# Designing a nanobody against a Pezizales A/B barrel protein

The target is a stress-response A/B barrel domain-containing protein from Pezizales, possibly just one domain of it.

Target sequence: MPITHLVTFRLPPPTPAPSSLDSPSPTPAELLCSDFAALQHRCVRPDGTPYILNIRGGRNCSIEGLEQRGYTHTFVVEFASTEDRDYYVNEDPAHREFVGELVRAVVGGVDGVLVVDFEEGVY

Starting nanobody, numbered sequentially along the chain: QVQLQESGGGLVQPGGSLRLSCAASGTTLGKHNVGWYRQAPGKERELVASIFIFDLESYAESVEGRFTISRDNVKNTLYLQMNSLKPEDTAMYYCRDKKYDSWGQGTQVTVSS

Folding the sequences together gives this model.
């Protein structure tokens, strides 16, 4: 059964100082998000086979004013099976590297990340 | 019921060291989402150090390089080694297992000359 893996996190507000302008560079938030999206091709089984079906995400643009707790970004990762999700969470070295990067970037460390997994139609 | 008991706090001079312990009973400490928090008078509790997936460690900026979190799964105990202590580190320190939403009673750390 497919598993949807939802990751929501708090990034600090953008730093206001893009002062040195020889060339524009991506913000730390843009770099982190690019690294997250890149996991779709970087996460492979030991035989080199990619296993993530899709990754998409973006900045929180909710307008309802409901309990947001300061979360600024959400990503959605799709797996074909529980086995693929389990490998991602427990074994994958690209994921391990990214988790370190994510937690260093978020406000509040691990408390700044919310993870929810679900199987479509299972209530 | 998960019960957490902190110990190892005390009075120490600036630059000194303490090692906090958090013994768990009633269940095994979670593999992930365990950590140390602190609360200074008049402030909210803040995360100090945690262990999360892949056994990675996270530290508040104010303690990075000075504090080290660790655990001993055989003793079911979480540790916080605190070096180069500053007066700003004065607080009640708590351990937490977020999987069970459990807190300890706290241990006081006071850094003063």
């Amino acid at each position: 059964m497919p598993i949807t893996h939802l990751v929501t996190f708090r990034l600090p507000p953008p730093t206001p100082a893009p002062s040195s302008l020889d060339s524009p560079s991506p913000t730390p938030a843009e770099l982190l998000c690019s690294d997250f999206a890149a996991l779709q091709h970087r996460c492979v089984r030991p035989d080199g086979t990619p296993y993530i079906l899709n990754i998409r995400g973006g900045r929180n643009c909710s307008i309802e004013g409901l309990e947001q707790r300061g979360y600024t970004h959400t990503f959605v990762v799709e797996f074909a099976s529980t086995e693929d999700r389990d490998y991602y969470v427990n074994e994958d070295p690209a994921h391990r590297e990214f988790v370190g990067e994510l937690v260093r970037a978020v406000v509040g460390g691990v408390d700044g990340v919310l993870v929810v997994d679900f199987e479509e139609g299972v209530y | 019921q998960v019960q957490l008991q902190e110990s190892g706090g005390g009075l120490v001079q600036p630059g000194g060291s303490l090692r906090l312990s958090c013994a768990a009973s009633g269940t095994t400490l979670g593999k992930h989402n365990v950590g140390w928090y602190r609360q200074a008078p008049g402030k909210e509790r803040e995360l100090v150090a945690s262990i999360f997936i892949f056994d990675l460690e996270s530290y508040a900026e104010s303690v990075e390089g000075r504090f080290t979190i660790s655990r001993d799964n055989v003793k079911n105990t979480l540790y916080l080694q605190m070096n180069s202590l500053k007066p700003e580190d004065t607080a009640m320190y708590y351990c937490r297992d977020k999987k069970y939403d459990s807190w300890g009673q706290g241990t006081q750390v006071t850094v003063s000359s």

All structures and effects on binding described here are computed predictions, not measurements.

## Round 1: F52Y

We begin by adding a hydroxyl to F52 in the binder's CDR2. The starting design, our first parent, has no reliable pose, so its contacts are unknown. Predicted binding strength for F52Y seems lower than for the parent. The variant's placement is also uncertain, leaving no structural explanation.

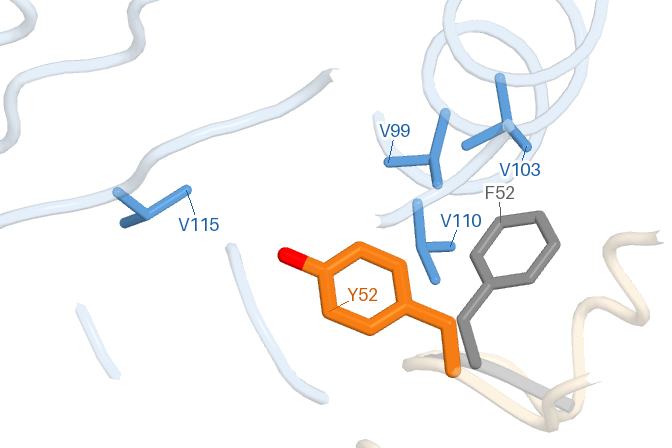
F52Y near target V99, V103 and V110, with the old side chain gray, the new one orange and target residues blue. Throughout, dashed lines are the polar contacts of just the one model drawn; some don't hold up in repeat predictions, and the text doesn't count them.

## Round 2: K98Y

This replacement trades a positive charge in CDR3, its partners still undefined, for an aromatic ring. Introducing K98Y lowers the binder's predicted affinity. Again there is no dependable pose to interpret.

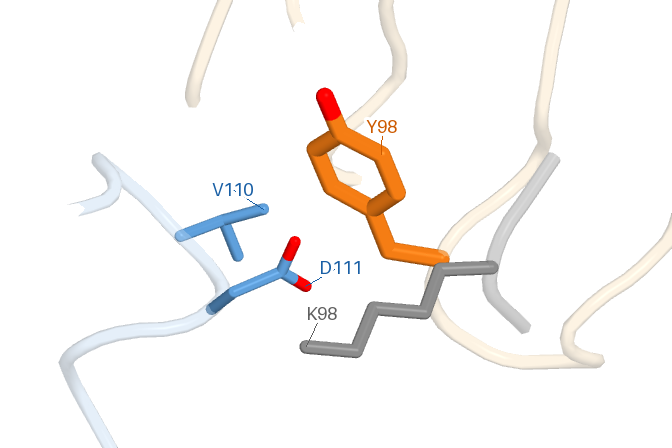
K98Y near target V110 and D111.

## Round 3: F54W

Next, F54 in CDR2, also without assignable contacts, gets a larger ring system. F54W renders the binder less potent at binding in the model. The complex remains unresolved, so we cannot say why, and the starting design stays the parent.

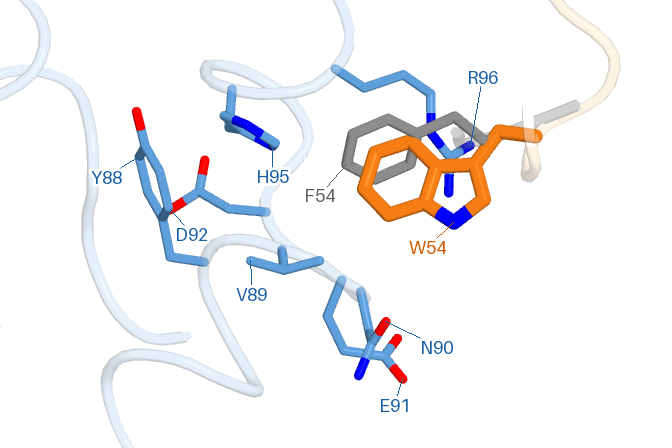
F54W with target residues Y88 to D92, H95 and R96.

## Round 4: H32Y

H32 lies in CDR1 and has no established partner. Predicted binding strength for H32Y seems higher than for the parent, and the replacement is carried forward.

We now have a pose: Y32 rests against target V89 and hydrogen-bonds to target N90. Tyrosine probably suits this spot because it offers both a broad nonpolar face and a polar tip.

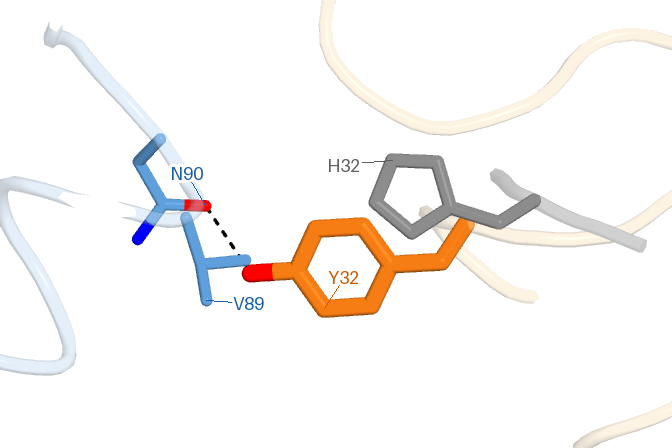
H32Y beside target V89 and N90.

## Round 5: S58R

The binder's S58, in CDR2, only grazes target V103. Introducing S58R sharply lowers predicted affinity, and the model no longer settles on a pose. A long, charged side chain may be hard to accommodate beside this valine.

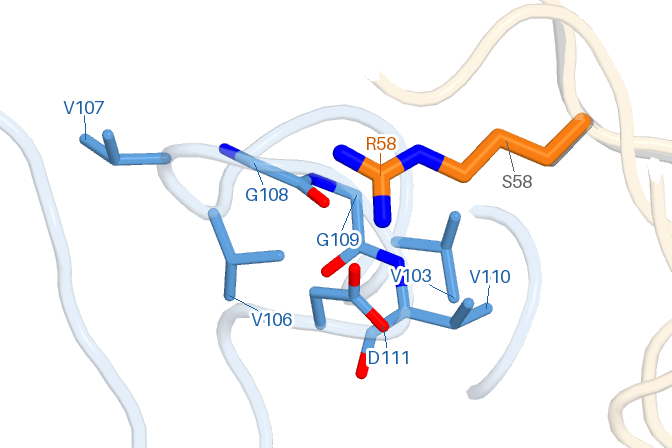
S58R, laid onto the parent's pose, near target V103 and V106 to D111.

## Round 6: L56H/S58L/K98Q

In the parent, L56 packs against target V99, S58 brushes V103, and K98 forms a salt bridge with target D111. L56H/S58L/K98Q renders the binder far less potent in the prediction, with no reliable pose. Losing the charge pair, making position 56 more polar and enlarging position 58 could each contribute, but we cannot separate them.

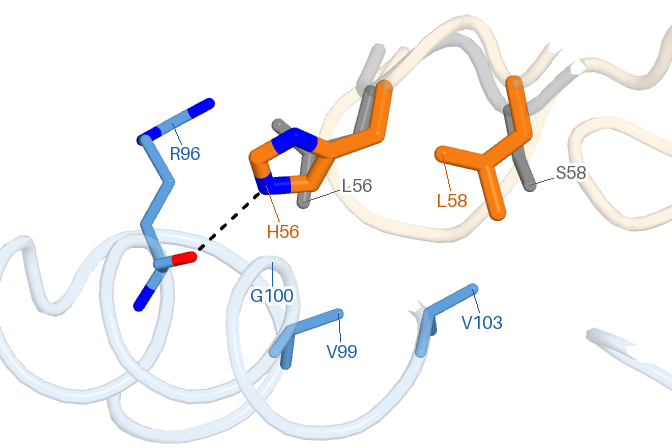
L56H and S58L with target R96, V99, G100 and V103.

## Round 7: F52M

The binder's F52 covers three target valines, V99, V103 and V110. Predicted binding strength for F52M seems lower than for the parent, and the pose becomes uncertain. Methionine is hydrophobic too, so shape or flexibility may matter here.

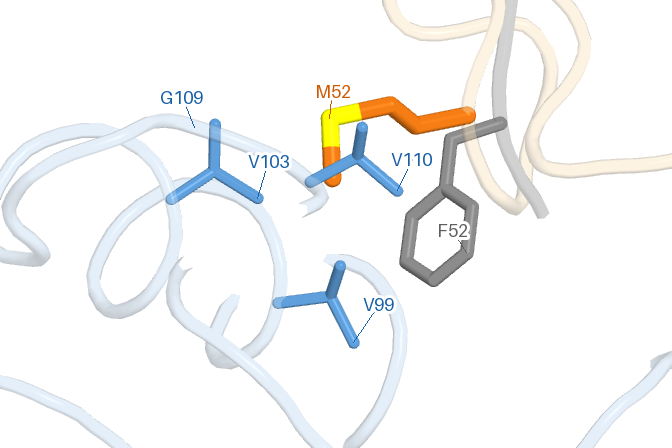
F52M among target V99, V103, G109 and V110.

## Round 8: I53D

I53 in CDR2 lies against target V99. Introducing I53D greatly lowers predicted affinity and leaves no convincing pose. A carboxylate pressed against valine would probably shed water without gaining a polar partner.

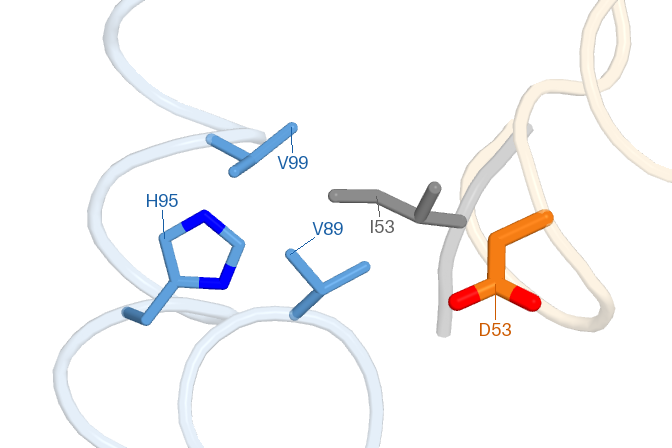
I53D near target V89, H95 and V99.

## Round 9: F54Y

The binder's F54 packs into a helical stretch of the target, touching V89, N90, E91, H95 and R96. F54Y renders the binder much less potent in the model, which cannot place it confidently. Since tryptophan also fared poorly, the site may have little room for a larger, partly polar ring.

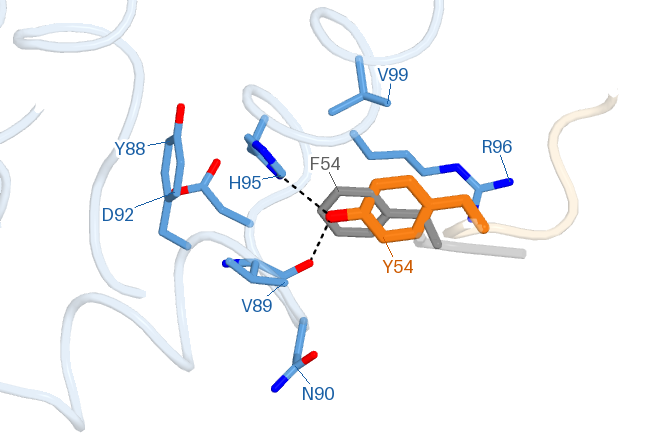
F54Y with target Y88, V89, N90, D92, H95, R96 and V99.

## Round 10: F54M

The same phenylalanine, with its five target neighbours, now becomes methionine. Predicted binding strength for F54M seems higher than for the parent, and H32Y/F54M becomes the new parent.

M54 keeps all those contacts and adds a backbone hydrogen bond to target R96, against which the binder's L56 now packs as well. A flexible, nonpolar side chain may let the loop settle closer.

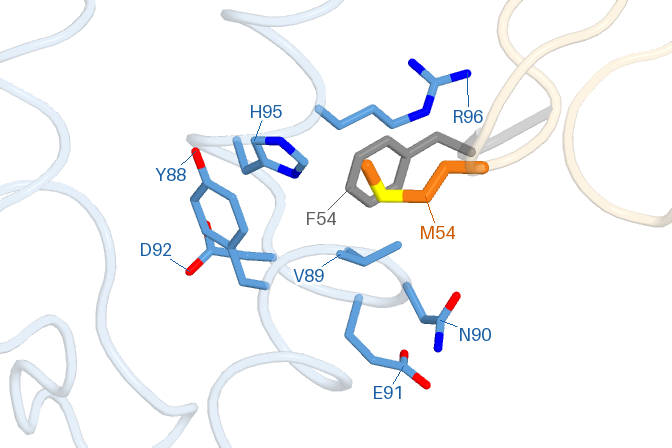
M54 replacing F54 beside target Y88 to D92, H95 and R96.

## Round 11: N33V

N33 in CDR1 makes only glancing contact with target V110. Introducing N33V leaves predicted affinity about where it was. V33 does pack against V110, a sensible nonpolar pairing, but this brings no clear gain and is not kept.

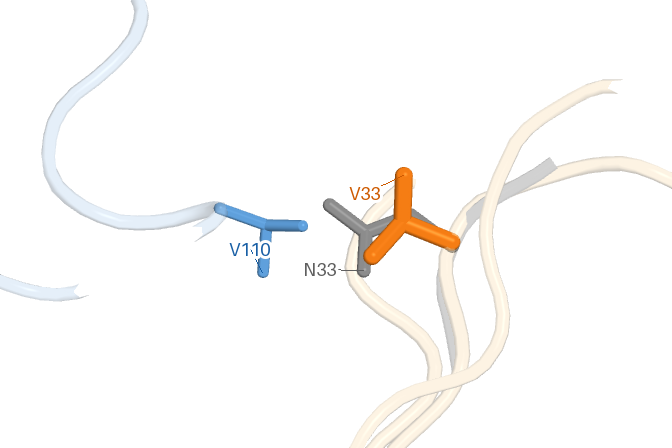
N33V beside target V110.

## Round 12: S58I

In this parent, S58 lightly touches target V103, G109 and V110. S58I renders the binder less potent in the prediction.

I58 packs against V103, and the binder's own R96 gains a salt bridge to target D111. However, F52 loses V103, and M54 loses V89 and H95. The added bulk seems to shift CDR2 away from its existing partners.

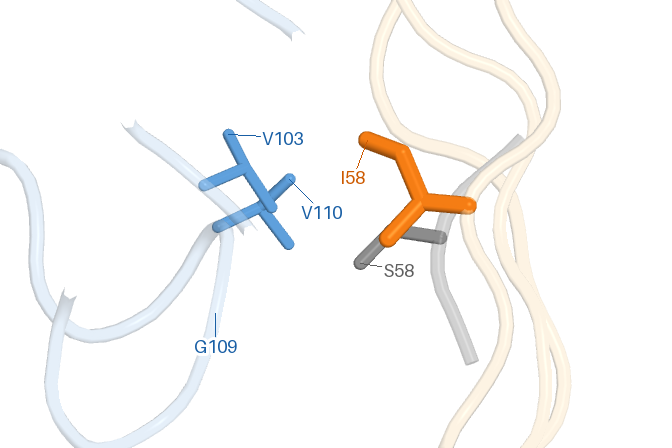
S58I with target V103, G109 and V110.

## Round 13: N33V/F52V/M54F

In the parent, N33 skims target V110, F52 covers V99, V103 and V110, and M54 occupies the site between V89 and R96. Predicted binding strength for N33V/F52V/M54F seems higher than for the parent, and all three are carried forward.

V33 and V52 both pack against V110. The restored F54 lacks the backbone hydrogen bond but now reaches V99 as well as its earlier partners. Perhaps the smaller residue at 52 lets that ring seat differently. N33V alone was neutral, and no single replacement can be credited.

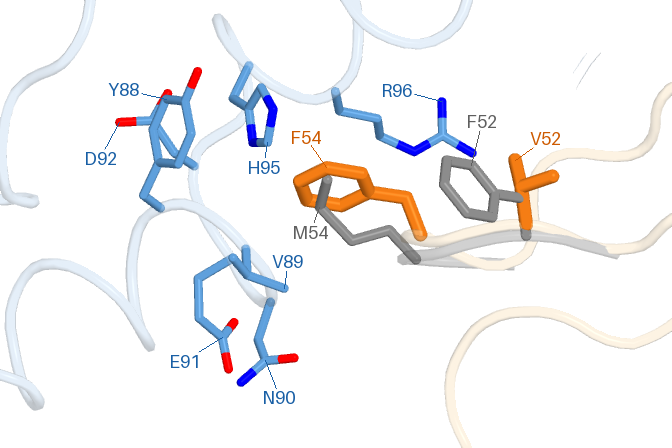
M54F and F52V, shown with target Y88 to D92, H95 and R96.

## Round 14: Y32T/V52L/S58T

The binder's Y32 engages target V89 and N90, V52 rests on V110, and S58 just reaches V103. Introducing Y32T/V52L/S58T lowers predicted affinity substantially, and the pose is lost. Threonine probably cannot reach as tyrosine does, though the extra bulk at 52 and 58 may share the blame.

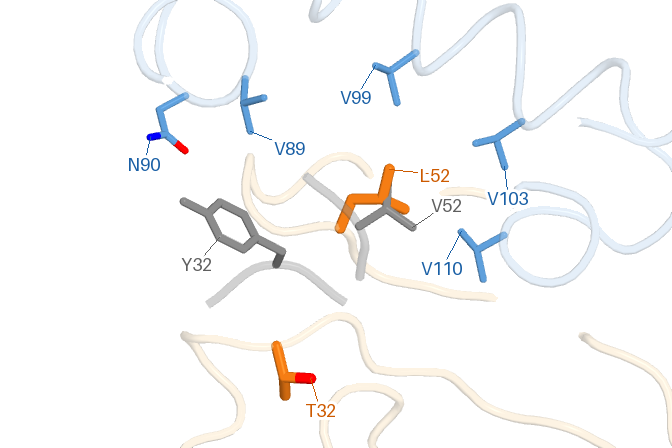
V52L and Y32T with target V89, N90, V99, V103 and V110.

## Round 15: K31R/I53T/S58K

K31 in CDR1 and S58 sit at the fringe, near target N90 and V103 respectively, while I53 packs against V99. K31R/I53T/S58K renders the binder far less potent in the model, with no trustworthy pose. Polarity at 53 and a long cation at 58 echo earlier losses, although neither is isolated here.

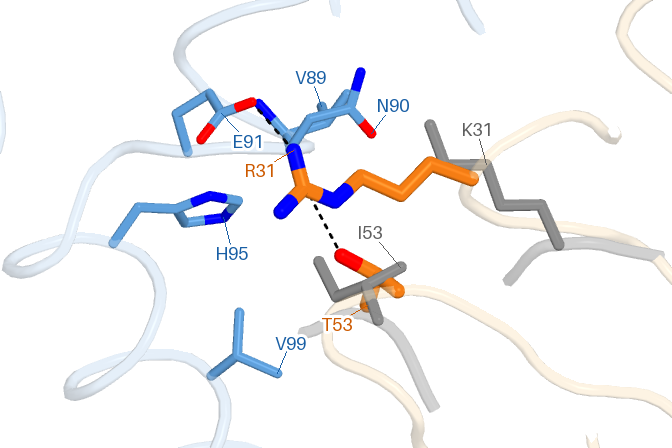
I53T and K31R with target V89, N90, E91, H95 and V99.

## Round 16: F54G

This replacement removes the side chain that touches target V89, N90, E91, H95, R96 and V99. Predicted binding strength for F54G seems far lower than for the parent.

G54 makes no persistent contact. The binder's L47 picks up target G109, and the I53 backbone hydrogen-bonds to target R96, but these apparently cannot make up for the vacated site.

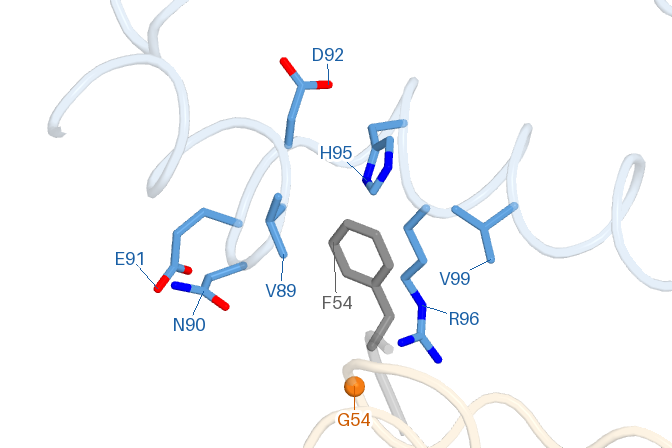
F54G with target V89 to D92, H95, R96 and V99.

## Round 17: I53P

The binder's I53, lying against target V99, becomes proline. Introducing I53P lowers predicted affinity.

P53 still touches V99, and binder R96 pairs with target D111, but Y32 loses both V89 and its hydrogen bond to N90. Proline's constrained backbone may tilt the binder enough to disengage CDR1.

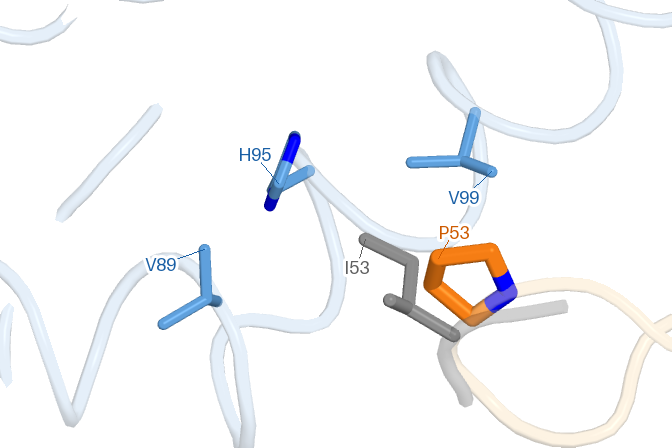
I53P near target V89, H95 and V99.

## Round 18: V33N/V52F/K99R

The binder's V33 and V52 both contact target V110, while its K99, in CDR3, has no lasting partner. V33N/V52F/K99R renders the binder much less potent in the prediction.

N33 only grazes V110, F52 touches V99 and V110, and R99 stays unengaged. Binder L47 gains target D111, while L56 loses target R96. This supports the value of the valine pair, though an effect of K99R cannot be excluded.

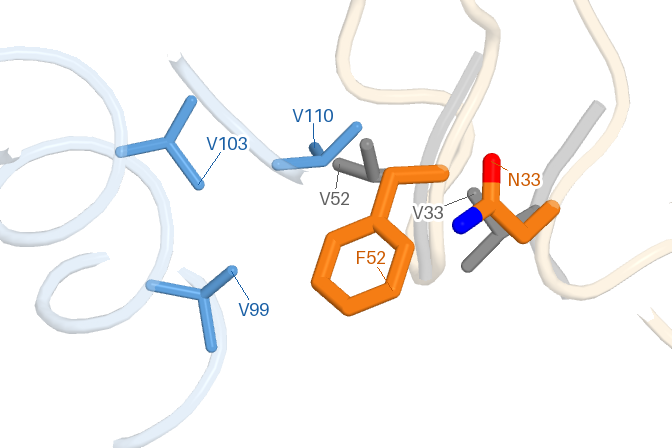
V52F and V33N with target V99, V103 and V110.

## Round 19: Y32K/I53F/F54V

In the parent, Y32 holds target V89 and N90, I53 meets V99, and F54 spans the helical site. Predicted binding strength for Y32K/I53F/F54V seems far lower than for the parent, and no clear pose emerges. Valine probably underfills the site at 54, but with three contact residues changed, the cause is ambiguous.

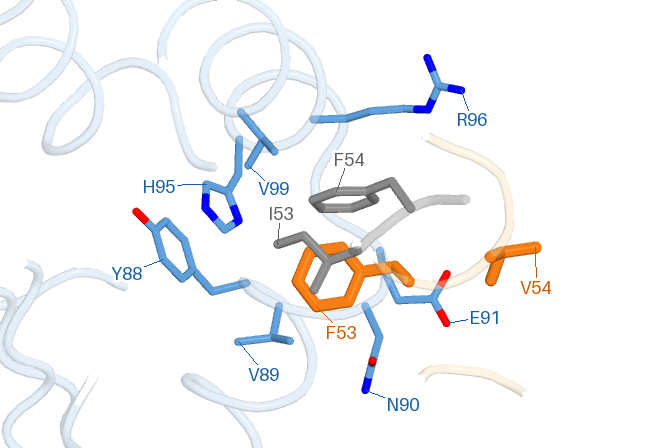
F54V and I53F, laid onto the parent's pose, with target Y88 to E91, H95, R96 and V99.

## What this target wants from a binder

The best design comes from round 13 and differs from the start by H32Y/N33V/F52V. Its predicted binding is far stronger than the starting design's, with moderate confidence in the interface.

Final sequence: QVQLQESGGGLVQPGGSLRLSCAASGTTLGKYVVGWYRQAPGKERELVASIVIFDLESYAESVEGRFTISRDNVKNTLYLQMNSLKPEDTAMYYCRDKKYDSWGQGTQVTVSS

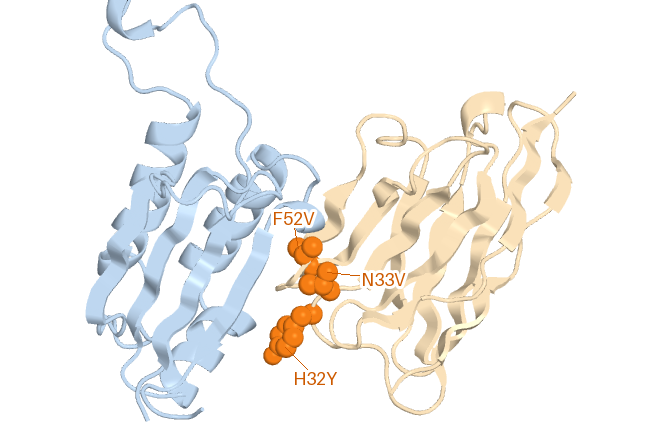
The final complex, with the target pale blue, the binder pale orange and side chains that differ from the start as orange spheres.

The predictions favor a largely nonpolar interface built around CDR2. Position 54 needs a substantial hydrophobic side chain, phenylalanine or methionine depending on its neighbours, for the site between target V89 and R96. Binder I53 and L56 cover target V99, with L56 also reaching R96, and valines at 33 and 52 are favored as a pair against target V110.

Polar contacts complete the modelled interface. Binder Y32 packs against target V89 and hydrogen-bonds to N90, while target D111 receives a salt bridge from K98 and both packing and a hydrogen bond from framework Y37, which was never varied.

The predictions argue against tyrosine, tryptophan or glycine at 54, polar residues or proline at 53, methionine or tyrosine at 52, giving up K98, and anything larger than serine at 58. A new contact is also unlikely to help if it pulls Y32 or residue 54 off the target.